Designing a nanobody against a SpoOB alpha-helical domain

The surface this nanobody covers is mostly helical, with small side chains lying among several glutamates and with loops at its edges. It belongs to a SpoOB alpha-helical domain-containing protein from Planococcus, and the sequence used may be just one domain of that protein.

Target: MDDRLTVAQSLRHARHDFLNELQMIKLNLDLGRTDRAQALIRTYAEAAMHQSRLSALSMPETEEWLLTAGWRFPELRLVMSCEAKRAPRELDAVLCSWLEAFAENAKEAFSDAWPYPVELHIMEADGRFSLELSGPGDWSSLILDSSQLAIGKACGSDRSKVEIHAQMEG

Starting nanobody (VHH, 114 residues): QVQLVESGGGLVQAEGSLRLSCLVSGDFLKAIYLGWYRQAPGKQREFVARISSGGSTNYADSVRGRFTISKDNSKKTLYLQMGSLQPEDTAVYYCRLVWKYSYWGQGTQVTVSS

Structure prediction before any mutation:
């Protein structure tokens, strides 16, 4: 049995998050903290913009994974940005699989330091696609090699970085 | 869908050996990662061993040197060779496959008597 959320579960989570965001904005306005409220609005708008860019990449398995990761892996504070306009669609299932394996391994490894911030950046330039993860800690045991992905890593005791990259056709 | 069926569990004396098997129906060759986990009564499920599609293996510290994970692609089977078994190895052992999402087997009981 897989750990995928149903559509109904995902919609309930999304509604709960939307209501919580409205509550946080209203609370800060009620307390006279207009600058805090404006900063929250900017933060929420930027996250929505990155999700929209992600949807445009036509990688439905990876998109679903990234959109639901915050609910499935609340231990990871995953912050995603997407600057890519194209993606290697043939790698969609493999990328999704790698992200799932990484998140499960991180959940096992970081239980003492939760929530554990992970930044994820999706980029594309000159026909080269990249997905880069970074965060605190030594990720040496978390990062799986793959015969299907080109993976670069820099794992230090305090911070680690992993880049998955591919050349795109066309 | 992917189905995983574990076998090879049972009762064994301390210092004994067992070999667990996990037969996979479905996306065995596509899996980016296969692994073994275990759950003792009243405890959280814990990682035991994993093998990636690139061939790398990783083990929990508690089993390193005693357990060996391997796979047979032609039989679509994941194995865990368990040696030097101790009573604290008693648990239900689960296999796991990752392809897009995680899939879990139903588990096989391993009991190590002192």
């Amino acid at each position: 049995m897989d750990d995928r959320l149903t559509v109904a579960q995902s919609l309930r989570h999304a509604r709960h998050d939307f209501l919580n965001e409205l509550q946080m904005i209203k609370l800060n306005l009620d307390l006279g903290r207009t600058d805090r409220a404006q900063a929250l609005i900017r933060t929420y708008a930027e996250a929505a913009m990155h999700q929209s860019r992600l949807s445009a990449l036509s990688m439905p398995e990876t998109e679903e994974w990234l959109l639901t990761a915050g609910w499935r892996f609340p231990e990871l504070r995953l912050v995603m940005s997407c600057e890519a306009k194209r993606a290697p669609r043939e790698l969609d299932a493999v990328l999704c699989s790698w992200l799932e394996a990484f998140a499960e391994n991180a959940k096992e490894a970081f239980s003492d330091a939760w929530p554990y911030p992970v930044e994820l950046h999706i980029m594309e330039a000159d026909g080269r696609f990249s997905l880069e993860l970074s965060g605190p800690g030594d990720w040496s045991s978390l990062i799986l090699d793959s015969s299907q992905l080109a993976i670069g890593k820099a794992c230090g005791s305090d911070r680690s970085k992993v880049e998955i990259h591919a050349q795109m056709e066309g | 869908q992917v189905q995983l069926v574990e076998s090879g569990g049972g009762l064994v004396q301390a210092e004994g050996s067992l070999r667990l098997s996990c037969l996979v129906s479905g996306d065995f060759l596509k899996a980016i990662y296969l692994g073994w986990y275990r759950q003792a009564p009243g405890k959280q499920r814990e990682f035991v061993a994993r093998i990636s599609s690139g061939g790398s293996t990783n083990y929990a510290d508690s089993v390193r040197g005693r357990f060996t994970i391997s796979k047979d692609n032609s039989k679509k089977t994941l194995y865990l060779q368990m040696g030097s078994l101790q009573p604290e190895d008693t648990a239900v052992y689960y296999c796991r496959l990752v392809w897009k999402y995680s899939y879990w087997g139903q588990g096989t009981q391993v009991t190590v008597s002192s």

All structures and outcomes here come from a computer model, and none is measured. Residues are numbered sequentially along each chain, without an antibody numbering scheme. Each round makes one change to the parent, the best design so far, and is judged against it.

Round 1. What does S102K, a long positive side chain in place of a small hydroxyl in CDR3, do? Result: The change is disfavored by the calculation. In the parent, binder Ser102 hydrogen-bonds to target Glu100 through both its side chain and its backbone. Lysine might seem a natural partner for a glutamate, but the model cannot place this variant with confidence. One inference is that the site suits a short hydroxyl better than a long chain. Ser102 stays.

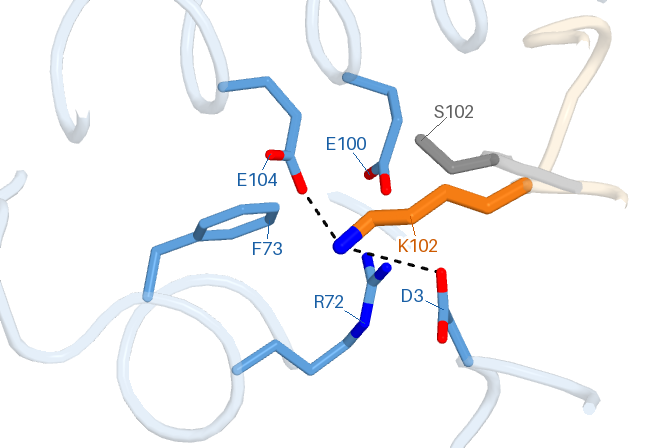
S102K near target Asp3, Arg72, Glu100 and Glu104, with the old side chain gray, the new one orange and target residues blue. Here and below, any dashes link polar atoms that lie close in one sampled model; a bond that most other predictions lack is treated as absent in the text.

Round 2. How does V98I, which adds one carbon to a CDR3 side chain, fare? Result: The variant is expected to be a stronger binder. Binder Val98 rests against target Ser97, Glu100 and Ala101, and isoleucine touches the same three residues. With no new partner to explain the gain, the likely reason is that the larger nonpolar group fills the space over this helix more snugly. V98I is carried forward.

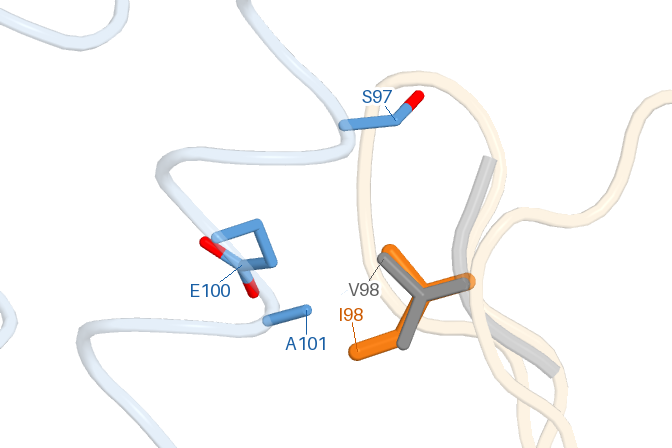
V98I with target Ser97, Glu100 and Ala101.

Round 3. What follows from R96I, which trades a positive charge in CDR3 for a branched hydrocarbon? Result: It is predicted to be severely damaging. The parent's Arg96 lies against target Glu104 and forms salt bridges with it and with Asp3. Isoleucine has neither the reach nor the charge to do this, and no reliable binding arrangement emerges. This acidic patch appears to need a long, positive partner, so Arg96 is kept.

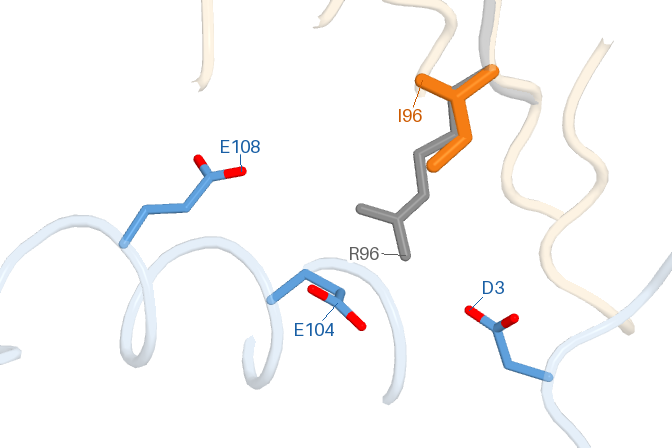
R96I laid onto the parent's pose, with target Asp3, Glu104 and Glu108.

Round 4. Does N58H, which brings an imidazole ring into CDR2, make a difference? Result: The calculation is essentially indifferent. Binder Asn58 only grazes target Ser141, and histidine does the same. Exchanging polar side chains at such a light contact seems to matter little, and the parent is unchanged.

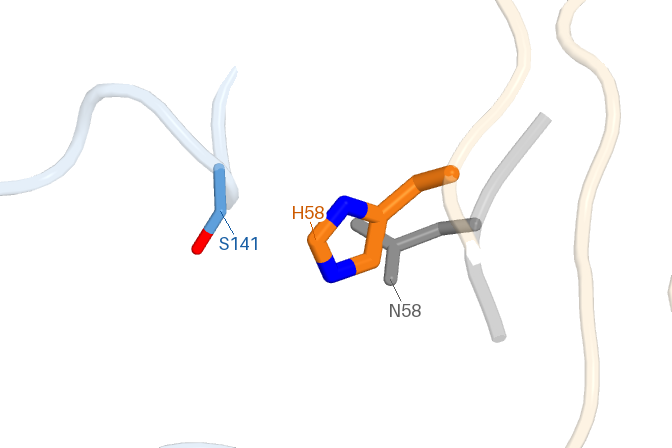
N58H with target Ser141.

Round 5. What happens with I98N, a polar amide at this CDR3 position? Result: A weaker binder is expected. Binder Ile98 covers target Ser97, Glu100 and Ala101, whereas asparagine keeps only Ala101 and adds a hydrogen bond to Glu104. Neighbors shift too: binder Ser102 gains a hydrogen bond to Glu104, while Arg96 loses its packing there and Arg50 loses its bond to the target's Ser141 backbone. Read with round 2, this suggests that nonpolar filling is worth more here than an added polar contact. Ile98 remains.

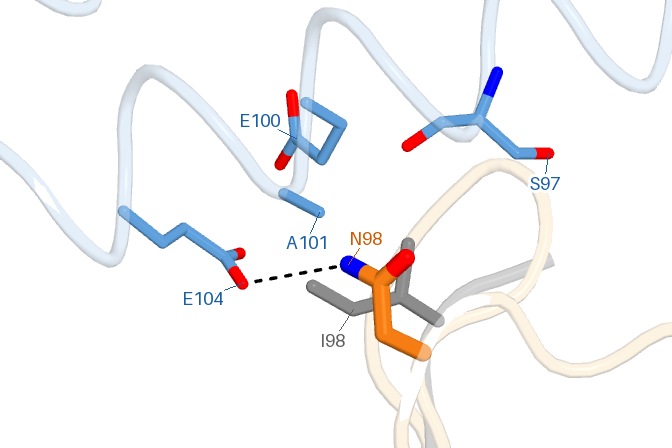
I98N with target Ser97, Glu100, Ala101 and Glu104.

Round 6. How does the model respond to K100I, a shorter, uncharged side chain in CDR3? Result: The change is strongly disfavored. Binder Lys100 lies along target Glu61 and Ala93, and its backbone hydrogen-bonds to Ser97. The isoleucine variant cannot be positioned with any certainty, so its contacts are unknown. Lost length, lost charge beside Glu61 or branching near the backbone could each be responsible. The parent keeps its lysine.

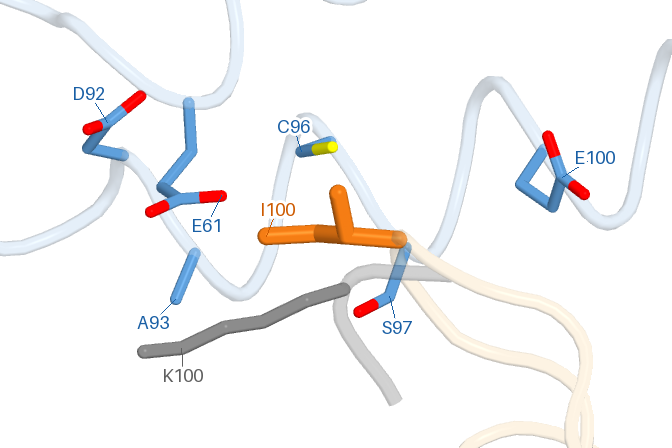
K100I laid onto the parent's pose, with target Glu61, Ala93, Cys96 and Ser97.

Round 7. What is the effect of W99F, a smaller aromatic ring in CDR3? Result: It is predicted to be tolerated, with no clear gain. Binder Trp99 sits against target Ala93 and Val94. Phenylalanine retains only Ala93, while the adjacent Lys100 picks up a contact with target Cys96. The smaller ring apparently covers enough of this nonpolar spot, but Trp99 stays in the parent.

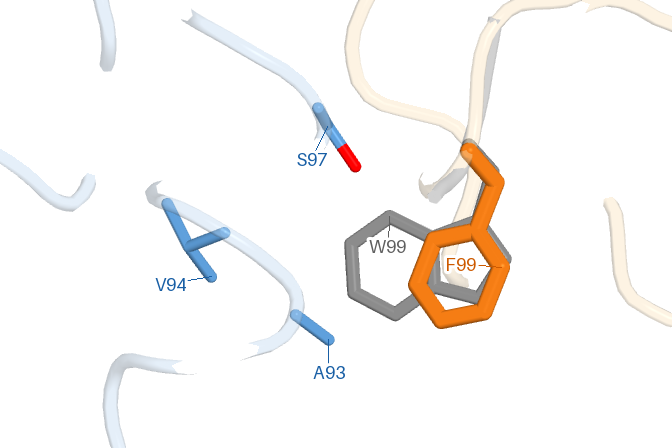
W99F with target Ala93, Val94 and Ser97.

Round 8. What comes of S53D, which puts a negative charge in CDR2? Result: The variant is expected to be a much stronger binder. Binder Ser53 merely brushes the target loop at Asp145, Ser146 and Ser147. Aspartate nestles against Ser146 and hydrogen-bonds to Ser146, Gln148 and the backbone of Ser147. Binder Ile32 also gains contacts with Leu144 and Ser146, and Ser52 with Asp145. A carboxylate can accept hydrogen bonds from several directions, which probably lets it hold this donor-rich loop despite the nearby negative charge of Asp145. S53D joins V98I in the parent.

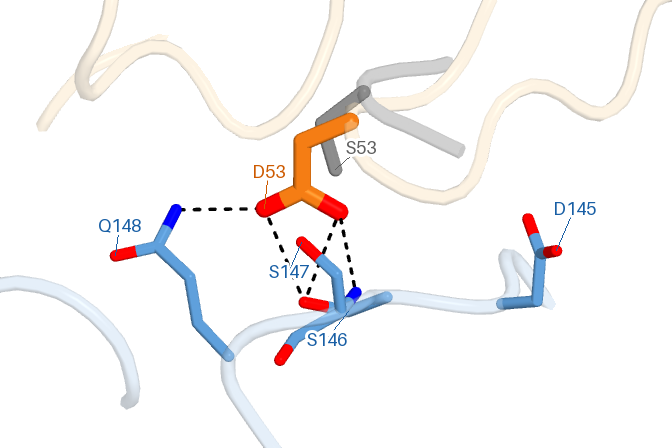
S53D with target Asp145, Ser146, Ser147 and Gln148.

Round 9. How does S102T, which adds a methyl group beside the hydroxyl, compare? Result: The calculation favors neither version. In the current parent, binder Ser102 has only faint contact with target Met1, Asp2, Glu100 and Glu104. Threonine makes side-chain and backbone hydrogen bonds to Glu100, but binder Ile32 loses its packing with Leu144, and Arg96 its packing with Glu104. These shifts may cancel. Either small hydroxyl residue seems to fit where lysine does not, and serine is retained.

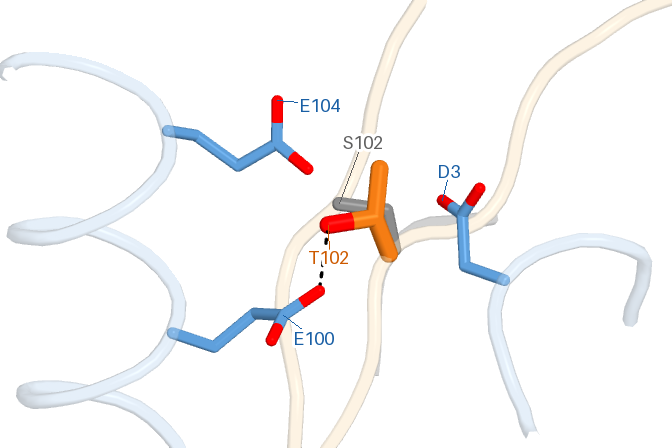
S102T with target Asp3, Glu100 and Glu104.

Round 10. What does G54Q, which gives a CDR2 glycine a polar side chain, bring? Result: Predicted binding is about the same. Binder Gly54 hardly meets target Asp145, Ser146 and Ser147, while glutamine lies against all three and hydrogen-bonds to the Ser146 backbone. Elsewhere, binder Arg50 gains a salt bridge to Glu108 and Tyr101 a contact with Cys96. The added contacts do not explain the flat outcome, although fixing a flexible side chain in place may cost as much as it returns. Gly54 stays.

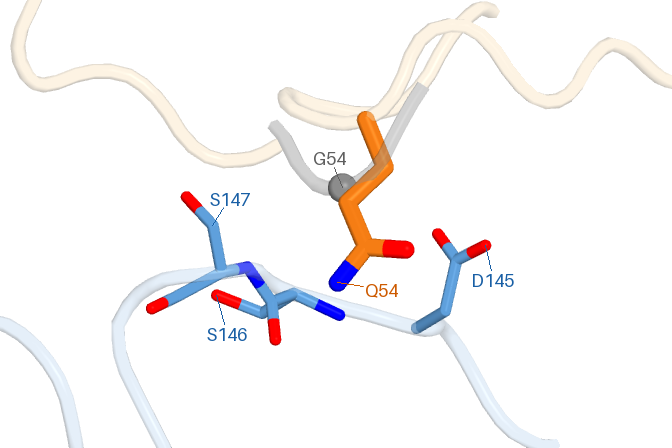
G54Q with target Asp145, Ser146 and Ser147.

Round 11. What about K100N, a short, neutral, polar side chain in CDR3? Result: The change is predicted to be highly damaging. In this parent, binder Lys100 forms a salt bridge with target Glu61, alongside its packing with Glu61 and Ala93 and its backbone bond to Ser97. With asparagine, the model settles on no trustworthy complex. Polarity alone does not appear to substitute for lysine, which is kept.

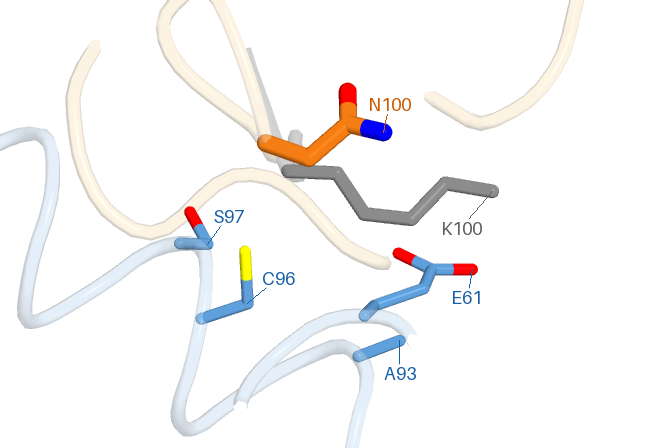
K100N with target Glu61, Ala93, Cys96 and Ser97.

Round 12. And K100M, which offers a long, unbranched side chain without a charge? Result: A far weaker binder is expected. Methionine resembles lysine in shape and could in principle lie along target Ala93, but it cannot form the salt bridge to Glu61. The variant's placement is again uncertain. Isoleucine, asparagine and methionine differ in shape and polarity yet all lack a positive charge, so that charge is the likeliest requirement. Lys100 remains.

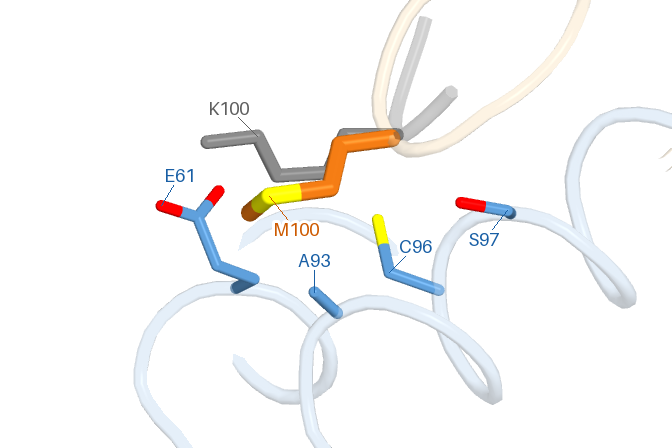
K100M laid onto the parent's pose, with target Glu61, Ala93, Cys96 and Ser97.

Round 13. How does S56R, a large positive side chain in CDR2, turn out? Result: It is disfavored by the calculation. Binder Ser56 hydrogen-bonds to target Asp145, and arginine replaces that bond with a salt bridge. Binder Ser52 loses its packing against Asp145, although Lys100 gains a contact with Cys96 and Ser102 a backbone bond to Glu100. The bulky arginine may disturb the close fit of the serines around the aspartate, outweighing the new charge pair. Ser56 is kept.

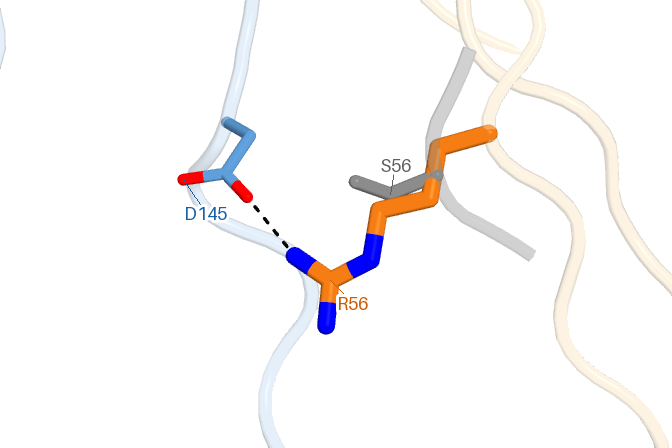
S56R with target Asp145.

Round 14. What does Y33Q, an amide in place of an aromatic ring in CDR1, do? Result: The change is predicted to be advantageous. Binder Tyr33 leans on target Ala101 and Leu144. Glutamine keeps Ala101, gives up Leu144 and hydrogen-bonds to Asn105. Binder Arg50 now lies against Asn105 and Ile143 and forms a salt bridge with Glu108, while losing its bond to the Ser141 backbone. Binder Ile32 and Ser52 also lose touch with Leu144. A slimmer, neutral side chain plausibly pairs with Asn105 while leaving room for its neighbors to settle. Y33Q is carried forward with V98I and S53D.

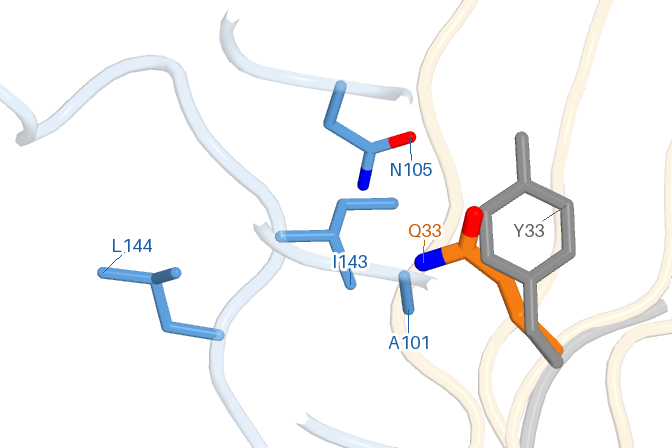
Y33Q with target Ala101, Asn105, Ile143 and Leu144.

Round 15. What follows from Q33R, which lengthens this CDR1 side chain and charges it? Result: The calculation disfavors it heavily. Like glutamine, arginine touches target Ala101 and hydrogen-bonds to Asn105, and it also reaches Leu144. However, binder Arg50 and Asn58 both lose contact with Ile143, and Asp53 loses the bond from its backbone to Ser147. New links from binder Arg96 and Ser102 to target Asp3 do not compensate. The Asn105 bond is evidently not enough by itself, and extra bulk and charge near Arg50 may unsettle CDR2. Gln33 stays.

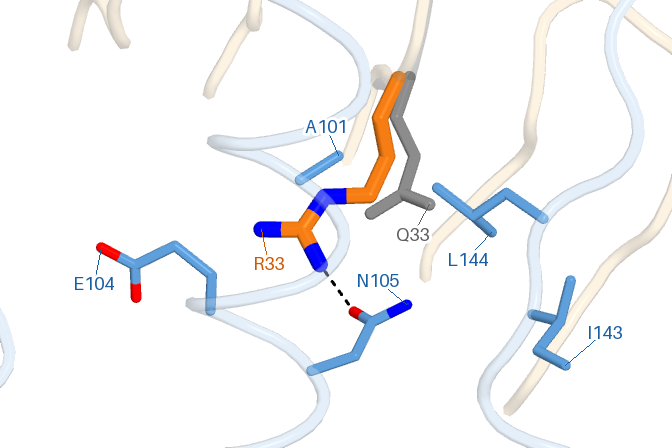
Q33R with target Ala101, Glu104, Asn105, Ile143 and Leu144.

Round 16. Does G55R, which adds a large charged side chain to CDR2, alter the picture? Result: It is predicted to be tolerated, without benefit. Binder Gly55 is only marginally in contact with target Asp145, and so is arginine. The new side chain probably points into solvent, where its charge adds little. The parent is unchanged.

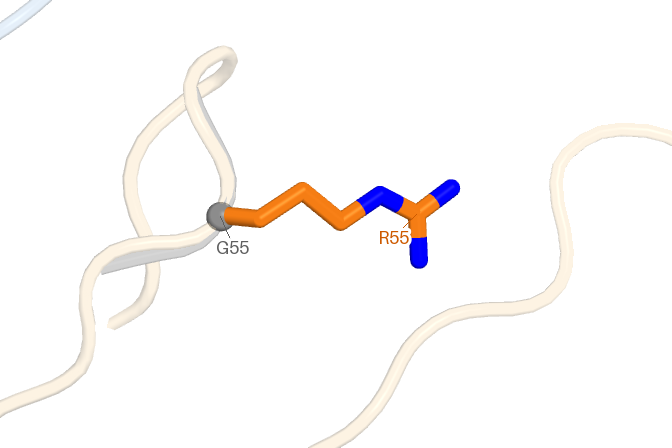
G55R, with no target residue close enough to be drawn.

Round 17. How does R50L, a nonpolar replacement for a charged CDR2 residue, fare? Result: The variant is expected to bind about as well as the parent. Binder Arg50 hydrogen-bonds to target Asn105, rests against Asn105 and Ile143, and forms a salt bridge with Glu108. Leucine keeps only Ile143. Binder Tyr37 also loses its bond to Glu108, and Arg96 its contacts with Glu104, while Gln33 gains a bond to the Ile143 backbone and Ile98 a contact with Ser97. The contacts do not readily explain why so many losses cost so little. They also caution against attributing round 3 to the Glu104 salt bridge alone. Arg50 is retained.

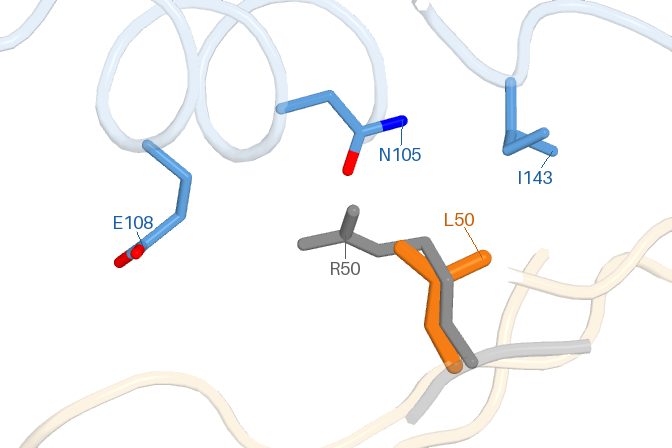
R50L with target Asn105, Glu108 and Ile143.

The best design overall is Y33Q+S53D+V98I. It is expected to be a much stronger binder than the starting nanobody, and its interface is modelled with confidence.

Final nanobody: QVQLVESGGGLVQAEGSLRLSCLVSGDFLKAIQLGWYRQAPGKQREFVARISDGGSTNYADSVRGRFTISKDNSKKTLYLQMGSLQPEDTAVYYCRLIWKYSYWGQGTQVTVSS

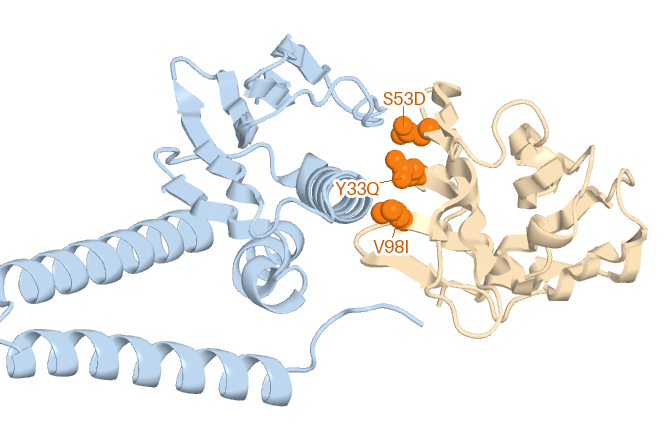
The whole final complex, with the target pale blue, the binder pale orange and the side chains changed from the start as orange spheres.

What does this target want from a binder? On the helical surface, the predictions favor two positive side chains in CDR3: Lys100 facing target Glu61, and Arg96 facing the acidic patch around Glu104 and Glu108. Between them, they favor nonpolar filling by Ile98 over target Glu100 and Ala101. Either aromatic tried at binder position 99 serves beside target Ala93, and either small hydroxyl residue at position 102 serves near Glu100.

At the target loop from Asp145 to Gln148, the predictions favor compact hydrogen-bonding side chains. Binder Asp53 gives the largest predicted gain, with Ser52 and Ser56 engaging target Asp145. In CDR1, the neutral amide of Gln33 is preferred opposite target Ala101 and Asn105. Binder positions 50, 54, 55 and 58 each accept the one replacement tried, without gain.

The predictions argue against removing the charge at binder position 96 or 100, or putting asparagine at 98. They also argue against long positive side chains at 33, 56 or 102, even though the target surface is rich in acidic residues.